# Nanobody design against a gamma-glutamylcyclotransferase family protein

The target is a gamma-glutamylcyclotransferase family protein from *Tianweitania sediminis*: MKTVFVYGTLKAGFPFHPLALSEAQFLGTVQTAQAYPLMIAADFFGPMMLDRPGEGLVVHGELYAVKHDQLPVLDRLEDLGASGSFRTTLQVEPEGGGLRQEAIGYMKDESWLKPLHSGYLSDYQDRRFIPPWNR

The starting nanobody, numbered sequentially along its chain: QVQLQESGGGLEQPGGSLRLSCATSGVTSTNYIFGWYRQAPGKQRELVATFLGGIKTNYADFVEGRFTISRDNAKNTVYLQMNGLRPEDTAVYYCHAFRGLFSRGDDYDYWGQGTQVTVSS

Here is the predicted structure of the unmutated complex.
Amino acid sequence: MKTVFVYGTLKAGFPFHPLALSEAQFLGTVQTAQAYPLMIAADFFGPMMLDRPGEGLVVHGELYAVKHDQLPVLDRLEDLGASGSFRTTLQVEPEGGGLRQEAIGYMKDESWLKPLHSGYLSDYQDRRFIPPWNR
Amino acid sequence: QVQLQESGGGLEQPGGSLRLSCATSGVTSTNYIFGWYRQAPGKQRELVATFLGGIKTNYADFVEGRFTISRDNAKNTVYLQMNGLRPEDTAVYYCHAFRGLFSRGDDYDYWGQGTQVTVSS
């Protein structure tokens, strides 16, 4: 089992959550232990989190236990392997504080931030995301 | 060049069955997420089912267990088996392939031409 933090289009209530996480174990709502940049960017209005701890805001999201053989589904949906698209580890904690734990997060580099549609966010609730088939 | 070609549509009665086929070239199932979408007149295109390389399938709620997506790797063909057909299933059905939700560049996704499914009342 791998612990995965989701903050964007894969959260509950977003269209791709069932494909990505319907069989994953929900572990709770969490926040990042450090601030991170999270912004809406690109012509398709995607949530982009950058691996620059200490910048931006504390980011709220969801934590899941994912079987090892299901991780490739998340990797594909988050475009792992595209230039500037990667997964890394970060520290998360229960909302309201508590014990920190390490989780996998999917992040982008600055090349993905063109154009910008927001400043720094703490909680992704924007619904403008355009999936590939509508672009 | 990726190419998708649908077949197997037609006219059916309520409760009947159809099997749609999507011949694929230039893609592998491990590199793309395949899907079936449908569009009825005057409506937006909507997801029916998705399939990632034998690892994960997902179905829209309206499918209600009636449809099954699958792949025959030897034939490079993705299928949609449709059972228990209803008049509201009438639409053009499209095969679709994409790499991921945030793909950039010119090749976000690929579509077939569509195949008409008509379920009479």

Every structure and binding outcome here is computed, not measured.

## Trial 1

Asn31Glu with Ser103Asn weakens predicted binding. The binder's Ser103 hydrogen-bonds to target Asp79 through both side chain and backbone, and to target Arg135 through its backbone. Asparagine keeps only the backbone bond to Asp79, a loss that may outweigh the new backbone bond from Glu31 to target Arg76. The starting design remains the baseline.

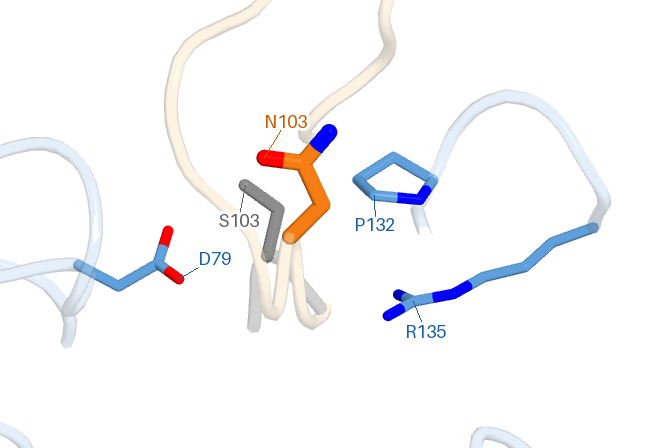
Ser103Asn beside target Asp79, Pro132 and Arg135, with the old side chain gray, the new one orange and target residues blue. The close-ups each come from a single predicted structure, whose polar contacts are dashed; a bond that most other predictions lack is treated as absent in the text.

## Trial 2

Leu52Phe, Ile55Met and Tyr108Lys probably leave modelled binding about as tight. Phenylalanine covers target Val73 and Arg76 as leucine does, whereas methionine gives up the contact of Ile55 with Val73. Tyr108 only grazes target Pro132, so it has little to lose. The baseline stays.

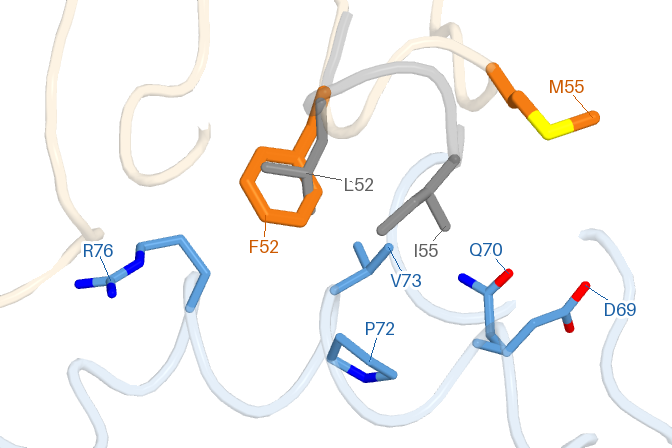
Leu52Phe and Ile55Met near target Pro72, Val73 and Arg76.

## Trial 3

When Ile33Trp, Lys56Glu and Arg99Gln are applied, binding is expected to weaken sharply. In the baseline, Ile33 rests against target Arg76 and Leu77, Lys56 hydrogen-bonds to target Ser22, and Arg99 lies near target Asp79. The variant cannot be placed reliably, so crowding by tryptophan and the loss of positive charge are only possible causes. All three are dropped.

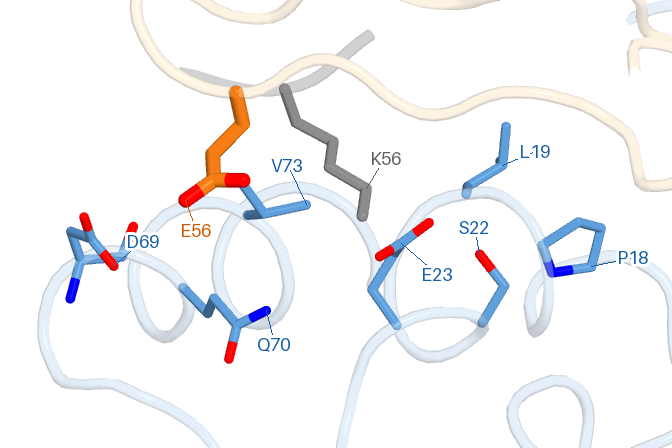
Lys56Glu near target Leu19, Ser22 and Glu23.

## Trial 4

Thr30Lys with Leu101Ile lowers predicted affinity. Position 30 only brushes target Arg76 either way. Ile101 adds packing against target Leu10 and Phe129 but loses a backbone bond to target Asp79, while the neighbouring Phe102 stops packing against target Glu78 and Asp79. Either change could be responsible, and neither is kept.

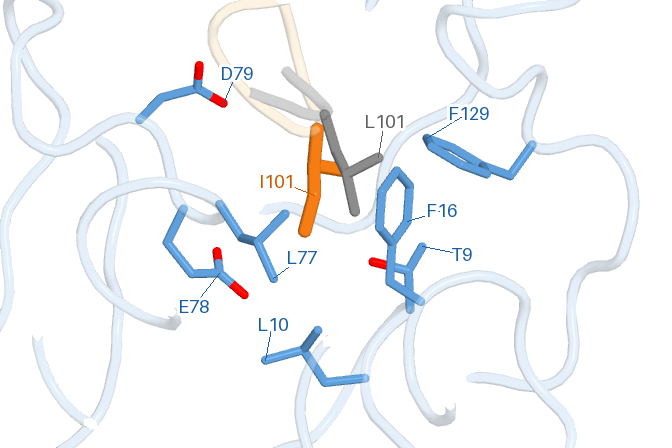
Leu101Ile among target Leu10, Phe16, Leu77 and Phe129.

## Trial 5

Arg99Leu and Arg104Trp probably leave the modelled complex much weaker. Arg104 normally hydrogen-bonds to the backbone of target Ser83 and Ser111 and lies against target Trp112. Tryptophan is unlikely to reproduce the guanidinium's spread of donors, but no dependable structure emerges, and the loss of Arg99 may matter too. The baseline stands.

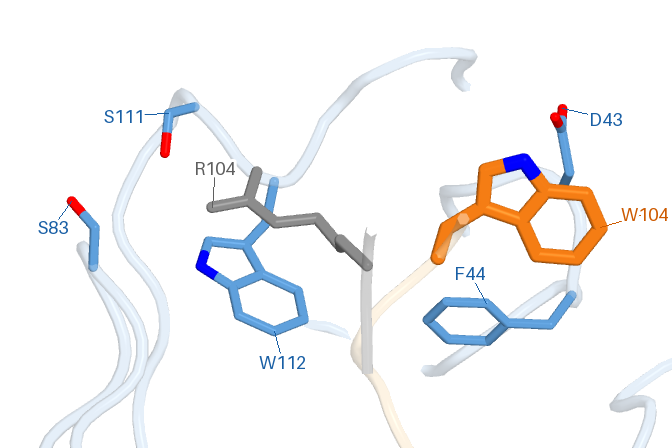
Arg104Trp near target Ser83, Ser111 and Trp112.

## Trial 6

With Phe98Val, Gly100Leu and Tyr108Arg, binding is expected to fall steeply. Phe98 spans target Leu77, Pro132 and Trp133, while Gly100 sits near target Arg76, Leu77 and Asp79. Valine may leave a gap and leucine may crowd the loop, although the variant's position is too uncertain to tell. The changes are discarded.

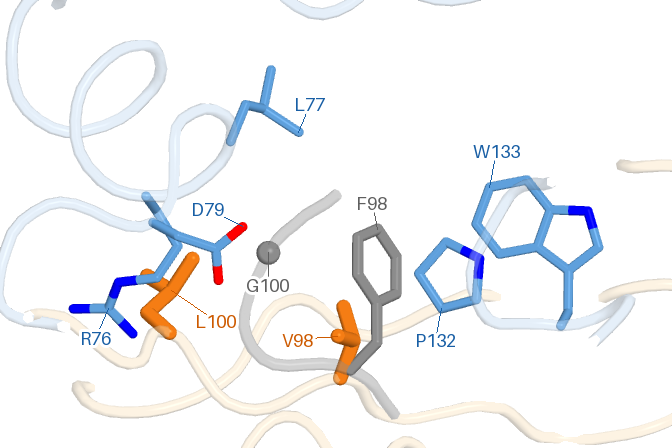
Gly100Leu and Phe98Val, laid onto the earlier design's pose, near target Leu77, Pro132 and Trp133.

## Trial 7

Ile55Lys, Asn58Arg and Gly100Ser greatly weaken predicted binding. Positions 55 and 58 face target Val73 and Leu19 respectively, hydrophobic partners that offer a charge little. Gly100 is again replaced in a variant with no trustworthy pose, which suggests, without proving, that the loop needs glycine's small size or flexibility. Nothing carries forward.

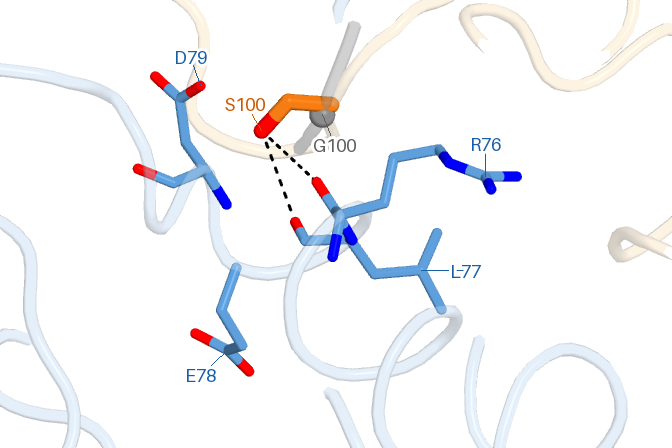
Gly100Ser beside target Arg76, Leu77, Glu78 and Asp79.

## Trial 8

Asn31Asp and Thr50Glu probably leave the modelled binder holding less tightly. The original residues only skim target Arg76 and Leu19 respectively, and the variant has no reliable pose to explain the loss. A carboxylate beside that leucine could be costly to bury. The baseline is retained.

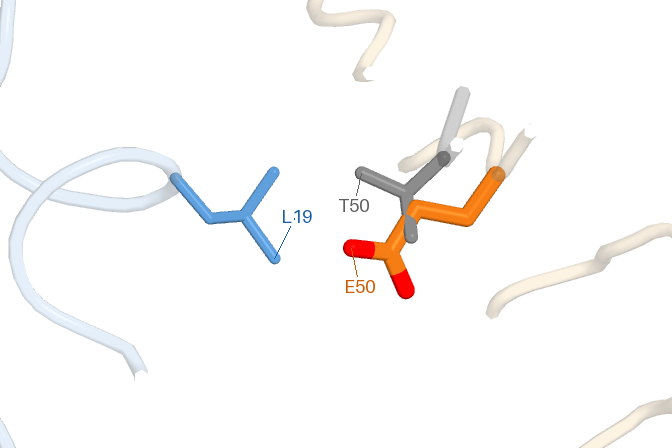
Thr50Glu beside target Leu19.

## Trial 9

When Asn58His and Asp109Asn are applied, binding is predicted to strengthen. Histidine keeps the contact with target Leu19 and extends it to Pro18, plausibly because a ring offers more packing surface. Asn109 still leans on target Pro132 and now hydrogen-bonds to its backbone instead of that of target Trp133. Both changes enter the baseline.

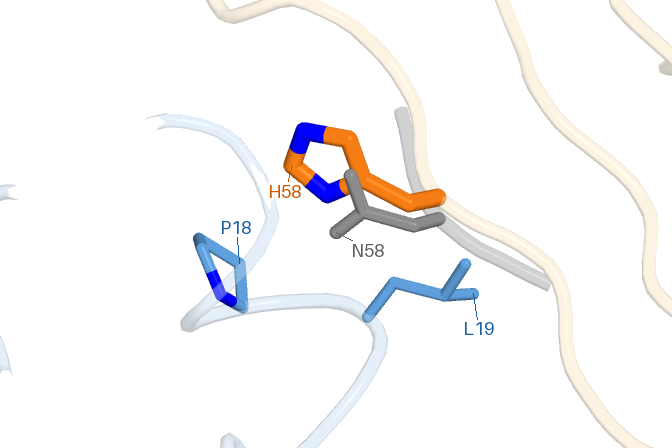
Asn58His beside target Pro18 and Leu19.

## Trial 10

Lys56His with Phe102His reduces computed affinity. Phe102 fills a broad target pocket that includes Thr9, Phe44, Gly46, Pro47, Lys108, Trp112 and Phe129. The smaller, more polar histidine reaches only Phe44, Lys108 and Trp112, a likely source of the loss, though His56 also sheds packing and trades a hydrogen bond to target Ser22 for one to Gln70. Neither is kept.

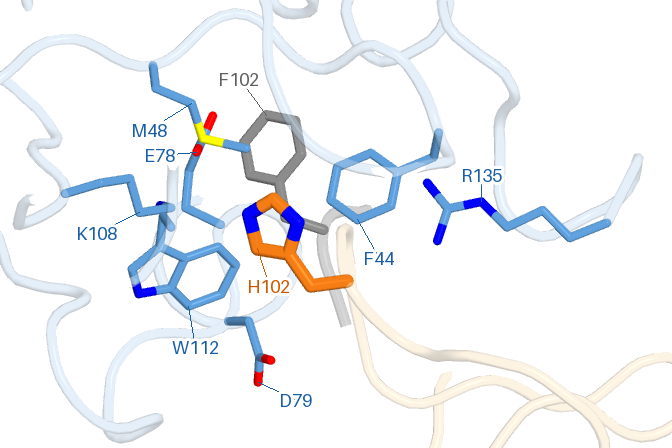
Phe102His among target Phe44, Lys108 and Trp112.

## Trial 11

Phe98Trp and Asn109Asp probably loosen the predicted complex. Tryptophan gains target Leu77 and Trp133 but leaves Phe16, and the restored aspartate loses the hydrogen bond to target Pro132. Binder Ile33 and Leu52 also lose some packing, so the larger ring may be displacing its neighbours. The baseline keeps Phe98 and Asn109.

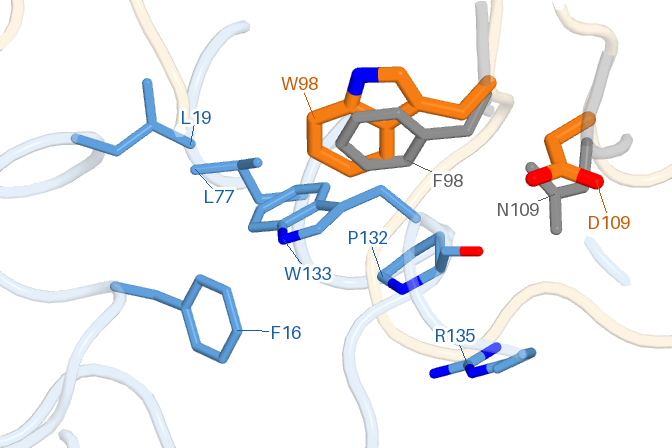
Phe98Trp and Asn109Asp near target Phe16, Leu77, Pro132 and Trp133.

## Trial 12

With Leu52Ile and Tyr108Phe, binding is expected to tighten. Isoleucine retains target Val73 and Arg76 and adds Leu19, while position 108 makes no lasting contact before or after. A better fit of the branched side chain at 52 is the likelier cause, though it is not tested alone. Both join the baseline.

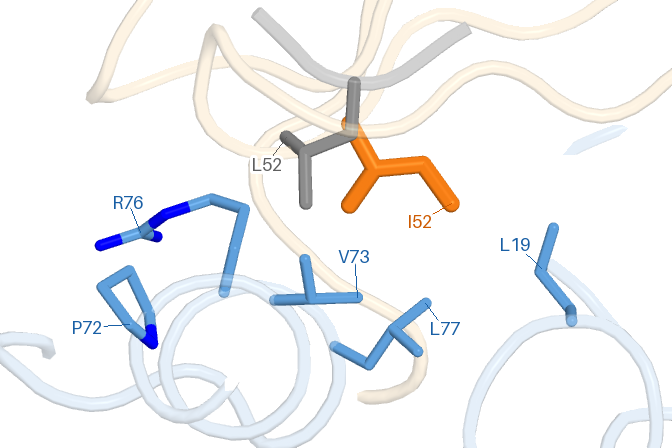
Leu52Ile among target Leu19, Val73 and Arg76.

## Trial 13

Gly53Pro, Ile55Pro and Leu101Ile strengthen predicted binding. Pro53 settles against target Arg76, while Pro55 largely withdraws from target Pro72 and Val73. Ile101 again gains target Phe129 and loses its backbone bond to Asp79. Since that same change accompanies a loss in trial 4, the prolines may supply the benefit, perhaps by stiffening CDR2. All three carry forward.

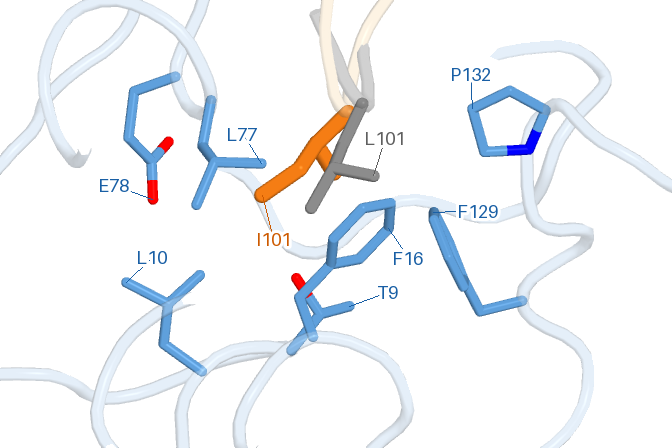
Leu101Ile surrounded by target Leu10, Phe16, Leu77 and Phe129.

## Trial 14

Asn31Lys, Phe98Tyr and Gly105Pro probably leave the modelled binder holding more tightly. Tyr98 keeps target Phe16, Pro132 and Trp133, Lys31 loses a backbone bond to target Arg76, and Pro105 has no regular partner. The gains appear nearby, where binder Phe102 recovers target Phe129, and Ser103 and Arg104 hydrogen-bond to target Arg135 and Ser83 respectively. Proline may be steadying CDR3. This becomes the baseline.

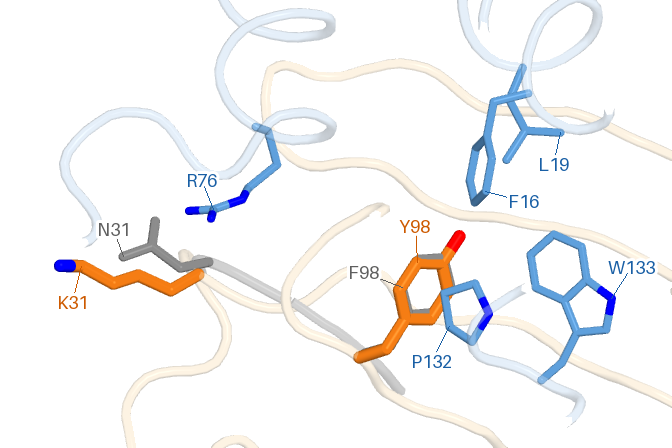
Phe98Tyr and Asn31Lys with target Phe16, Arg76, Pro132 and Trp133.

## Trial 15

When Phe34Thr and Lys56His are applied, predicted binding should stay about the same. Histidine preserves the lysine's bond to the backbone of target Leu19 and its contact with Val73, and position 34 does not engage the target. This tolerance points toward Phe102His as the problem in trial 10. The baseline is unchanged.

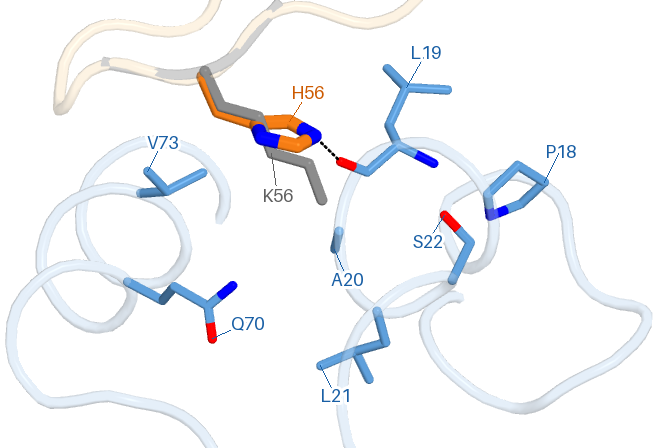
Lys56His near target Leu19, Ser22 and Val73.

## Trial 16

Ser29Phe, Phe34Thr and Asp106Gly leave computed binding essentially unchanged. None of these positions holds the target before or after, and binder Arg104 loses its bond to the backbone of target Ser111 without evident cost. The changes are not adopted.

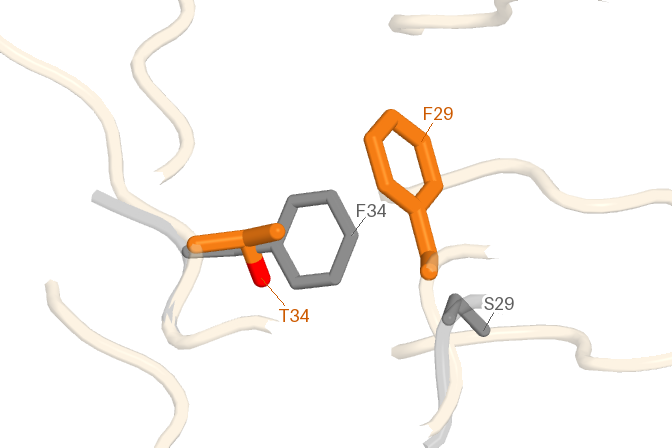
Ser29Phe and Phe34Thr, with no target residue close enough to draw.

## Trial 17

Asp106Gly and Phe108Asp probably leave predicted binding about as tight. Although both lie in CDR3, neither position makes a persistent target contact with either side chain, which may explain the tolerance. The baseline stays.

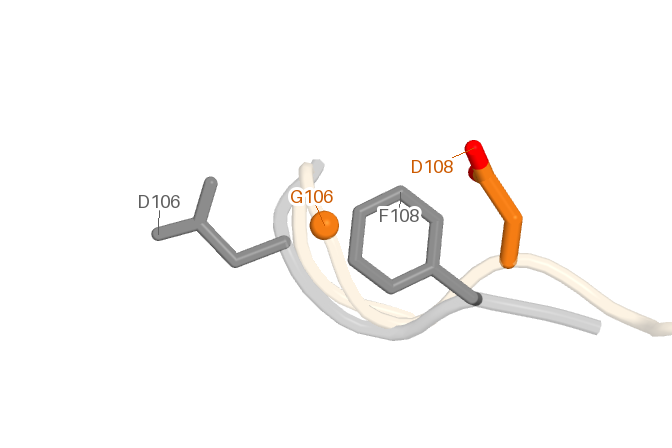
Asp106Gly and Phe108Asp, with no target residue near enough to show.

## What the target wants

The best design comes from trial 14 and is predicted to bind far better than the start, with a confidently modelled interface: QVQLQESGGGLEQPGGSLRLSCATSGVTSTKYIFGWYRQAPGKQRELVATFIPGPKTHYADFVEGRFTISRDNAKNTVYLQMNGLRPEDTAVYYCHAYRGIFSRPDDFNYWGQGTQVTVSS

It carries Asn31Lys, Leu52Ile, Gly53Pro, Ile55Pro, Asn58His, Phe98Tyr, Leu101Ile, Gly105Pro, Tyr108Phe and Asp109Asn.

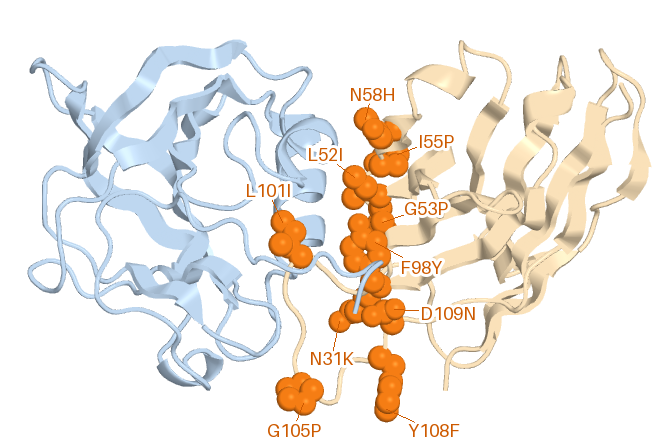
The final complex, with the target pale blue, the binder pale orange and side chains that differ from the start as orange spheres.

The predictions favor a CDR3 with a hydrophobic centre: phenylalanine or tyrosine at 98 against target Phe16, Pro132 and Trp133, leucine or isoleucine at 101 with its backbone bonded to target Leu77, and phenylalanine at 102 in the pocket around target Phe44 and Trp112. Around that centre they favor hydrogen bonds, from binder Ser103 to target Arg135 and from binder Arg104 and Asn109 to the target's backbone. Binder Tyr37, His96 and Trp111 also meet target Trp133, though they are never varied.

In CDR2, the models prefer compact packing, with Ile52 and Pro53 against the target helix bearing Arg76, and His58 on target Pro18 and Leu19. Position 56 accepts lysine or histidine, and elsewhere binder positions 29, 34, 106 and 108 appear permissive.

The predictions argue against replacing the binder's Arg99, Gly100 or Arg104, and against tryptophan at 33 or 98, valine at 98, histidine at 102, asparagine at 103, or charge at 50, 55 and 58. Each of these preferences is an inference, because every change is tested alongside others.